Scientist: A tyrosine sits on a helix of the target, surrounded by charged side chains, most of them glutamates. The protein is MutT from Bacillus, and the binder is a nanobody, numbered sequentially along its chain and not by an antibody scheme.

The target sequence is: MGYIEDMRQLVGNRPLILVGAHVIIINEKNELLLQLRSEKNIWCIPGGALECGESLEETAKREIYEETGLITEDLQFFHMFSGTDFFSIYPNGDQVYGVMAVYVCHHFHGSLQVDKQESKDLRFYSFDTLPETLAPQHKLILPLINGLTINKGCPAD

The starting nanobody is: QVQLQESGGGLVQAGGSLKLSCTASGLVFKYTVMGWFRQIARKKREFVASIRPTSGITNYLDSVKGRFIISRDDAKNTLYLQMNSLKPEDTAVYYCAAARRKLRNIEGGEYDYWGQGTQVTVSS

The predicted pose of the binder on its target:
């Protein structure tokens, strides 16, 4: 049981401010990794909540390993998102104002491991063909990252 | 393939000490929640202690607080349990456990991987 669940036992459904880390993992084809959540058929950028005692980078690496099996290297901080666009009400009534740290990762290894309890699928998508059922908060992030793809060996013209 | 191997069990008199070790392979130890469980004869397996990666935050069964110390050495992929002031009721098979996936309850039995166990026997 993590920090969030411990706090819910103390405060019920009241709004909590929760900090999370998500990682935009980009392969050599300039595709990003998305996770299809079991509960809602919604594609998400993988990541999760900060635990007590962790830095955000540590959270990012741990959550990616837990959710995808990948071992990430050289995380690059991209942006921090917050505010009313990152407010959520869960089906059980829990209210969250999210503070979302987003990292970019181009270097990773290991094999994808789908945890069937949490996810239906893990898949790399081109930025040109993103799924329509992408999580709304994650849709806000992706247009801002188009300049993060690697231009391999191409000199400026 | 993940493997967990406990060692350090044995026979000890009440009031004595033992140190258990668990070596892990086939997982990224430094990202992994580790725990110790025990099974007392004719009872369900129970949580003893856990330690989170990175932060090193620990949790203990109330009856062992102050007597048992869980620790980890990420460089050696090794988990430890220092057991002090042992009592006959601590007699059990002790199991090392590891969670690669998120745990819903750190004190529950939802850990992904388990060792074969090591016997600790505390005589009166």

How do they meet?

Colleague: Every structure and outcome here is computed, so "better" reflects a predicted interface and not a measured affinity. The tyrosine is the target's Y65, and the binder's V28 and Y31, in CDR1, rest against it. CDR2 lies along target residues C52, G53 and E58, while the basic R100, R101 and K102 of CDR3 reach toward Y65 and several acidic side chains.

Scientist: The first trial is F29L, in the binder's CDR1, where the phenylalanine has no consistent contact with the target. What happens?

Colleague: The result is a better predicted binder, and it becomes the working design. The leucine makes no consistent contact either, but in CDR2, P53 and T54 now lean on the target's R62, and T54 hydrogen-bonds to its E54. The effect looks indirect: a smaller side chain may let the neighbouring loops settle differently.

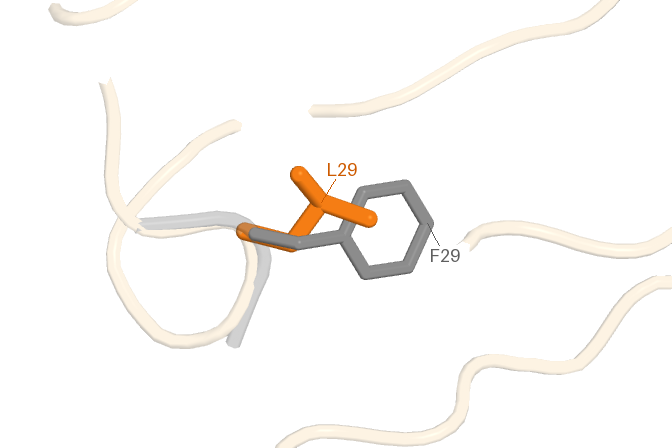
The binder's F29L, with no target residue near enough to draw; close-ups show old side chains in gray, new ones in orange and target residues in blue. Each close-up shows one of several predicted models, with close polar atoms joined by dashes; the discussion ignores those that don't recur across predictions.

Scientist: What about T32D? That CDR1 threonine only grazes the target's Y65.

Colleague: It makes a far poorer predicted binder and is dropped. No reliable placement on the target emerges, so there are no new contacts to read. Plausibly, an added negative charge is unwelcome beside so many glutamates.

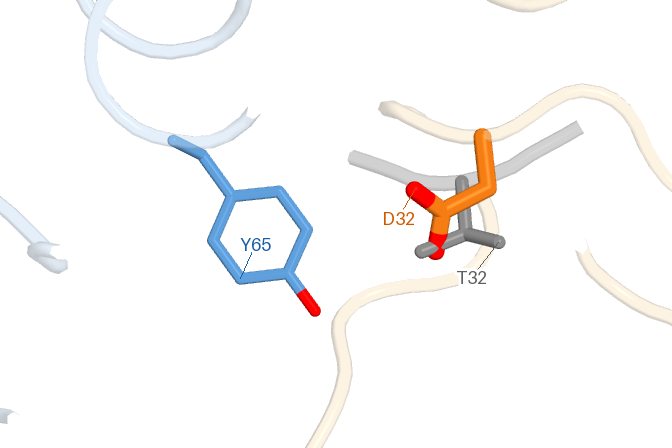
The binder's T32D, shown with the target's Y65.

Scientist: Next come T54N and I106P together. In CDR2, T54 hydrogen-bonds to the target's E54 and rests on E58 and R62. In CDR3, I106 has no regular partner.

Colleague: The pair gives a better predicted binder, and both edits join the working design. N54 keeps the bond to E54, lies against E54 and E58, and adds a hydrogen bond to the E58 backbone, while P106 just brushes the target's M1. The binder's R52 also picks up a bond to the M1 backbone, and its I57 meets C52. An amide could suit this acidic spot, and proline could stiffen CDR3, but the credit can't be divided.

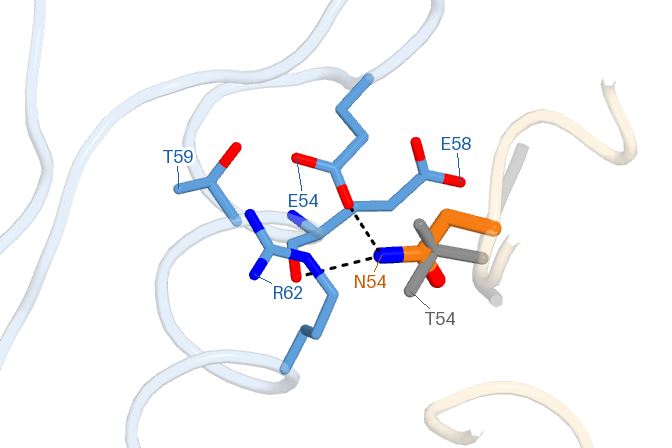
The binder's T54N, shown with the target's E54, E58, T59 and R62.

Scientist: And I57V with K102F? I57, in CDR2, sits against the target's C52. K102, in CDR3, forms a salt bridge with E63, though it is also near the like-charged R62.

Colleague: That variant is a much poorer predicted binder, so neither edit stays. V57 loses touch with the target, and F102 rests on E51 with no charge to offer it. The backbone bonds from R52 to the target's M1 and from N54 to its E58 also disappear. Losing a salt bridge on an acidic surface may be costly, but the shorter residue at 57 could contribute too.

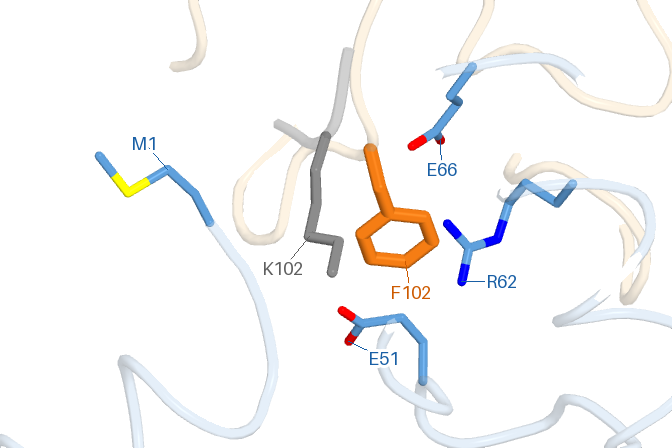
The binder's K102F, shown with the target's M1, E51, R62 and E66.

Scientist: Back in CDR1, L27 makes glancing contact with the target's Y65. How does L27F fare?

Colleague: A poorer predicted binder comes out, and the leucine stays. The phenylalanine touches Y65 just as lightly, so the ring gains no real packing. The contacts don't explain the decline.

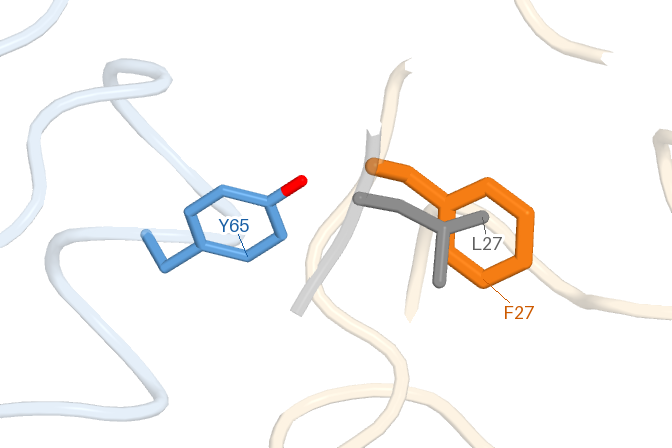
The binder's L27F, shown with the target's Y65.

Scientist: P53, in CDR2, is pressed against the target's R62. What does P53W do?

Colleague: It yields a far poorer predicted binder and is set aside. The nanobody no longer has a convincing position on the target. Tryptophan can stack on arginine in general, but here it may be too bulky, or the loop may depend on proline for its shape.

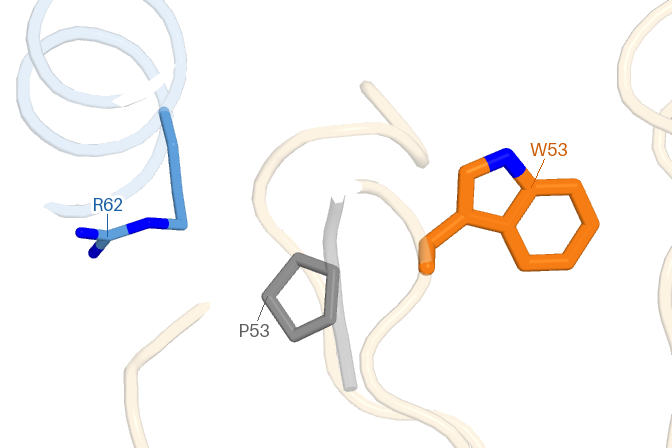
The binder's P53W, shown with the target's R62.

Scientist: Now T32S, V33P and A99N at once. T32 skims the target's Y65, while V33 in CDR1 and A99 in CDR3 make no lasting contact.

Colleague: The predicted binder is neither better nor poorer, and none of these is kept. S32 still skims Y65, and P33 and N99 stay off the target. The binder's K102 gains a salt bridge with E5, while R52 loses its bond to M1 and I57 leaves C52. Those shifts may offset one another, or simply matter little.

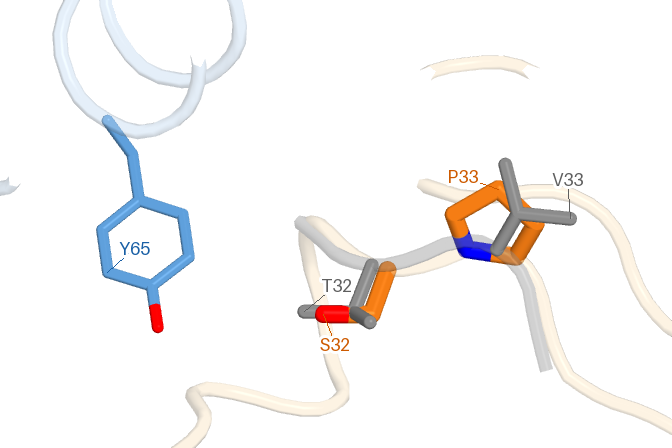
The binder's T32S and V33P, shown with the target's Y65.

Scientist: Suppose V33P comes with R101G instead. V33 is clear of the target, and R101, in CDR3, lies against its D115 and Q117.

Colleague: Predicted binding is about level, so the working design stands. P33 remains out of contact, G101 only brushes D115, and the binder's I57 slips off C52. Since a whole arginine side chain goes without evident cost, its contacts appear dispensable, at least alongside P33.

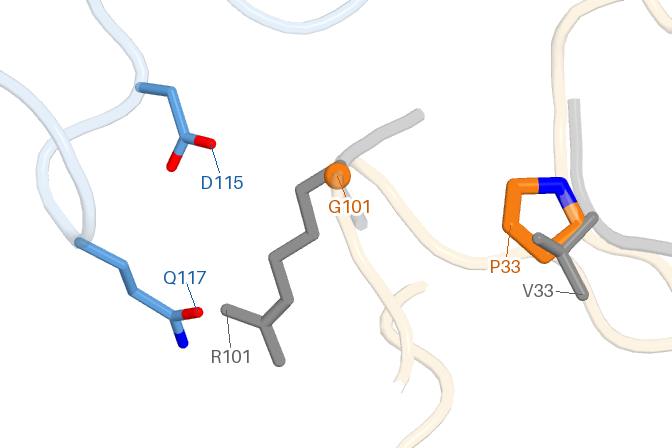
The binder's R101G and V33P, shown with the target's D115 and Q117.

Scientist: What of N54G with P106I? N54 rests on the target's E54 and E58, bonding to the former and to the backbone of the latter. P106 lightly touches M1.

Colleague: Together they make a far poorer predicted binder, and both are discarded. No dependable pose is found. Restoring I106 means this variant differs from the earlier F29L design only by having glycine instead of threonine at 54. That points to the glycine, which has no side chain to bond with E54 and may also loosen the loop.

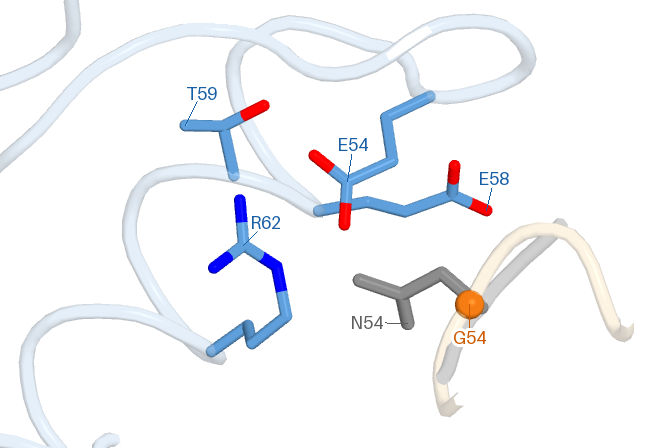
The binder's N54G, shown with the target's E54, E58, T59 and R62.

Scientist: And T32S alone, at that light contact with the target's Y65?

Colleague: It leaves the prediction essentially unchanged and isn't adopted. Serine grazes Y65 much as threonine does. With the aspartate result in mind, this suggests the position accepts a small, neutral hydroxyl side chain, with or without the methyl group, but not an acid.

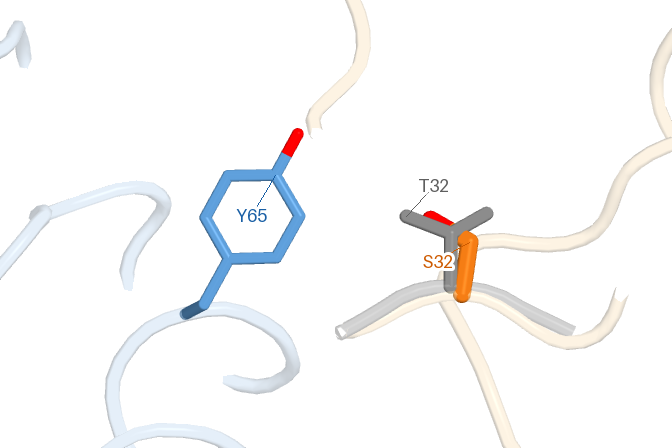
The binder's T32S, shown with the target's Y65.

Scientist: The binder's Y31 lies against the target's K61, R62 and Y65. How does Y31R turn out?

Colleague: As a far poorer predicted binder, so the tyrosine remains. The complex has no trustworthy arrangement. The ring probably supplies a broad surface for Y65 and the long stems of K61 and R62. Arginine gives that up and brings positive charge to a locally positive patch, however acidic the surroundings are.

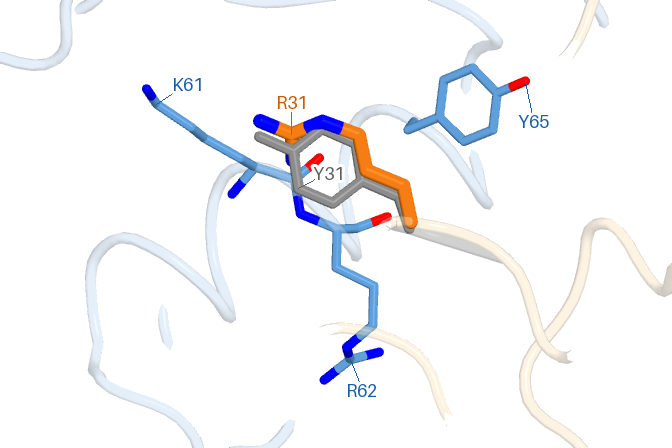
The binder's Y31R, shown with the target's K61, R62 and Y65.

Scientist: Then K30R with Y31T? K30 hardly reaches the target's E58, and Y31 has that same seat on K61, R62 and Y65.

Colleague: This too is a much poorer predicted binder, and it goes no further. Again the nanobody can't be placed with confidence. K30R may play a part, but both variants lacking Y31 fare badly, and threonine is uncharged. Loss of the ring is therefore a likelier common cause than repulsion.

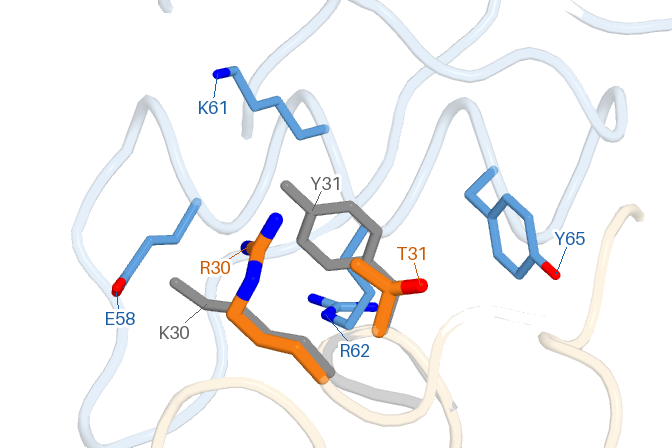
The binder's Y31T and K30R, shown with the target's E58, K61, R62 and Y65.

Scientist: In CDR3, R100 leans on the target's Y65 and Q113, with hydrogen bonds to Q113 and the Y65 backbone. What follows from R100H?

Colleague: It is a comparable predicted binder, and the working design keeps its arginine. Histidine makes only faint contact with E66 and Q113. The arginine's bonds evidently add little, perhaps because water could satisfy the same groups.

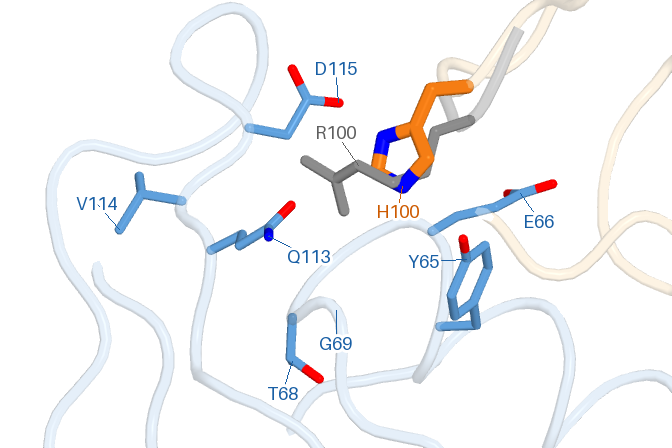
The binder's R100H, shown with target residues including Y65, E66 and Q113.

Scientist: R104, also in CDR3, forms a salt bridge with the target's E5. What about R104K?

Colleague: There is no appreciable change in predicted binding, and the edit isn't carried forward. Lysine only brushes M1, G2 and E5, and the binder's I57 again leaves C52. Keeping a positive charge nearby may be enough, or this salt bridge may be unimportant.

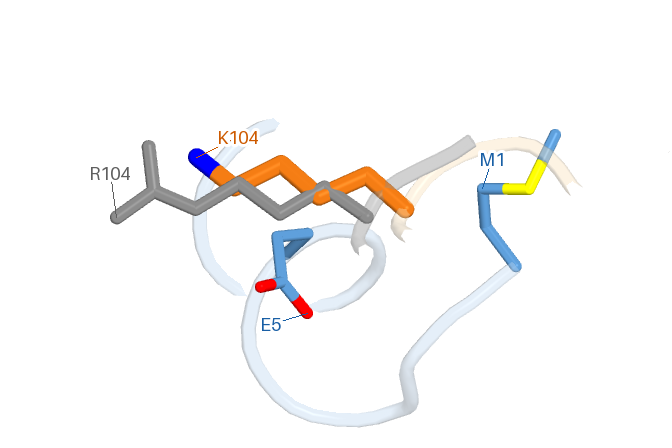
The binder's R104K, shown with the target's M1 and E5.

Scientist: Take T32S, V33P and M34S together in CDR1. T32 has its slight contact with the target's Y65, and V33 and M34 have no stable contact.

Colleague: This combination is a better predicted binder, and all of it enters the working design. S32 still grazes Y65, P33 and S34 stay away from the target, and the binder even loses the R52 bond to M1 and the I57 contact with C52. The contacts don't account for the gain. M34S is the new ingredient, but it never appears alone, so it may need the others. Together they might reshape the base of CDR1.

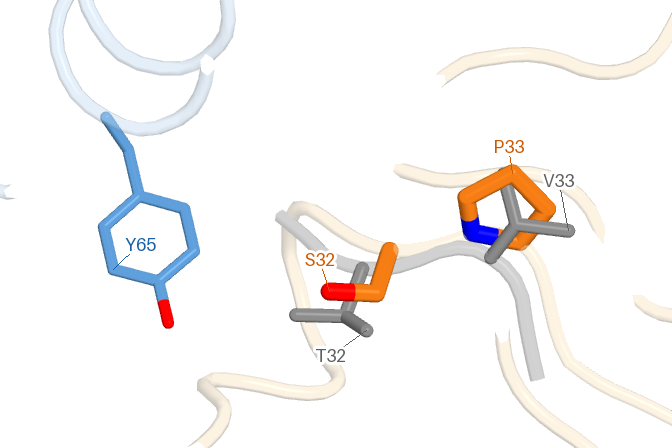
The binder's T32S and V33P, shown with the target's Y65.

Scientist: Which design is best overall?

Colleague: That last one, carrying F29L, T32S, V33P, M34S, T54N and I106P. It is a far better predicted binder than the start, though confidence in its modelled interface is only moderate.

Its sequence is: QVQLQESGGGLVQAGGSLKLSCTASGLVLKYSPSGWFRQIARKKREFVASIRPNSGITNYLDSVKGRFIISRDDAKNTLYLQMNSLKPEDTAVYYCAAARRKLRNPEGGEYDYWGQGTQVTVSS

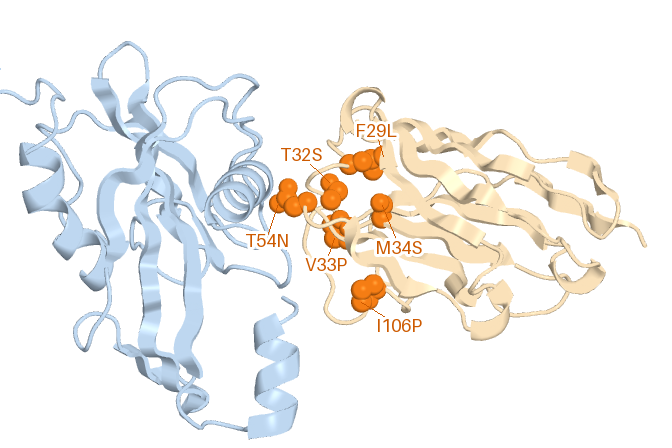
The whole final complex, with the target in pale blue, the binder in pale orange and side chains that differ from the start as orange spheres.

Scientist: So what does this target want from a binder?

Colleague: The predictions favor a close fit along the helix running from E58 to Y65. In the binder, that means tyrosine at 31 against K61, R62 and Y65, a compact proline at 53 against R62, and a polar side chain at 54, asparagine in the best design, bonding to E54 and the E58 backbone. V28 rests on Y65 and I71 and bonds to Y65 through its backbone, and S55 meets G53, though no trial tests either.

In CDR3, K102 ends up paired with the target's E51, and R101 with D115 and E118. Positive charge suits those partners, but positions 100, 101 and 104 tolerate the replacements tried. Residues off the interface count too, with the predictions favoring leucine at 29 and the combination of S32, P33 and S34.

They disfavor losing the ring at 31, an acid at 32, tryptophan at 53, glycine at 54, phenylalanine at 27, and the pairing of valine at 57 with phenylalanine at 102.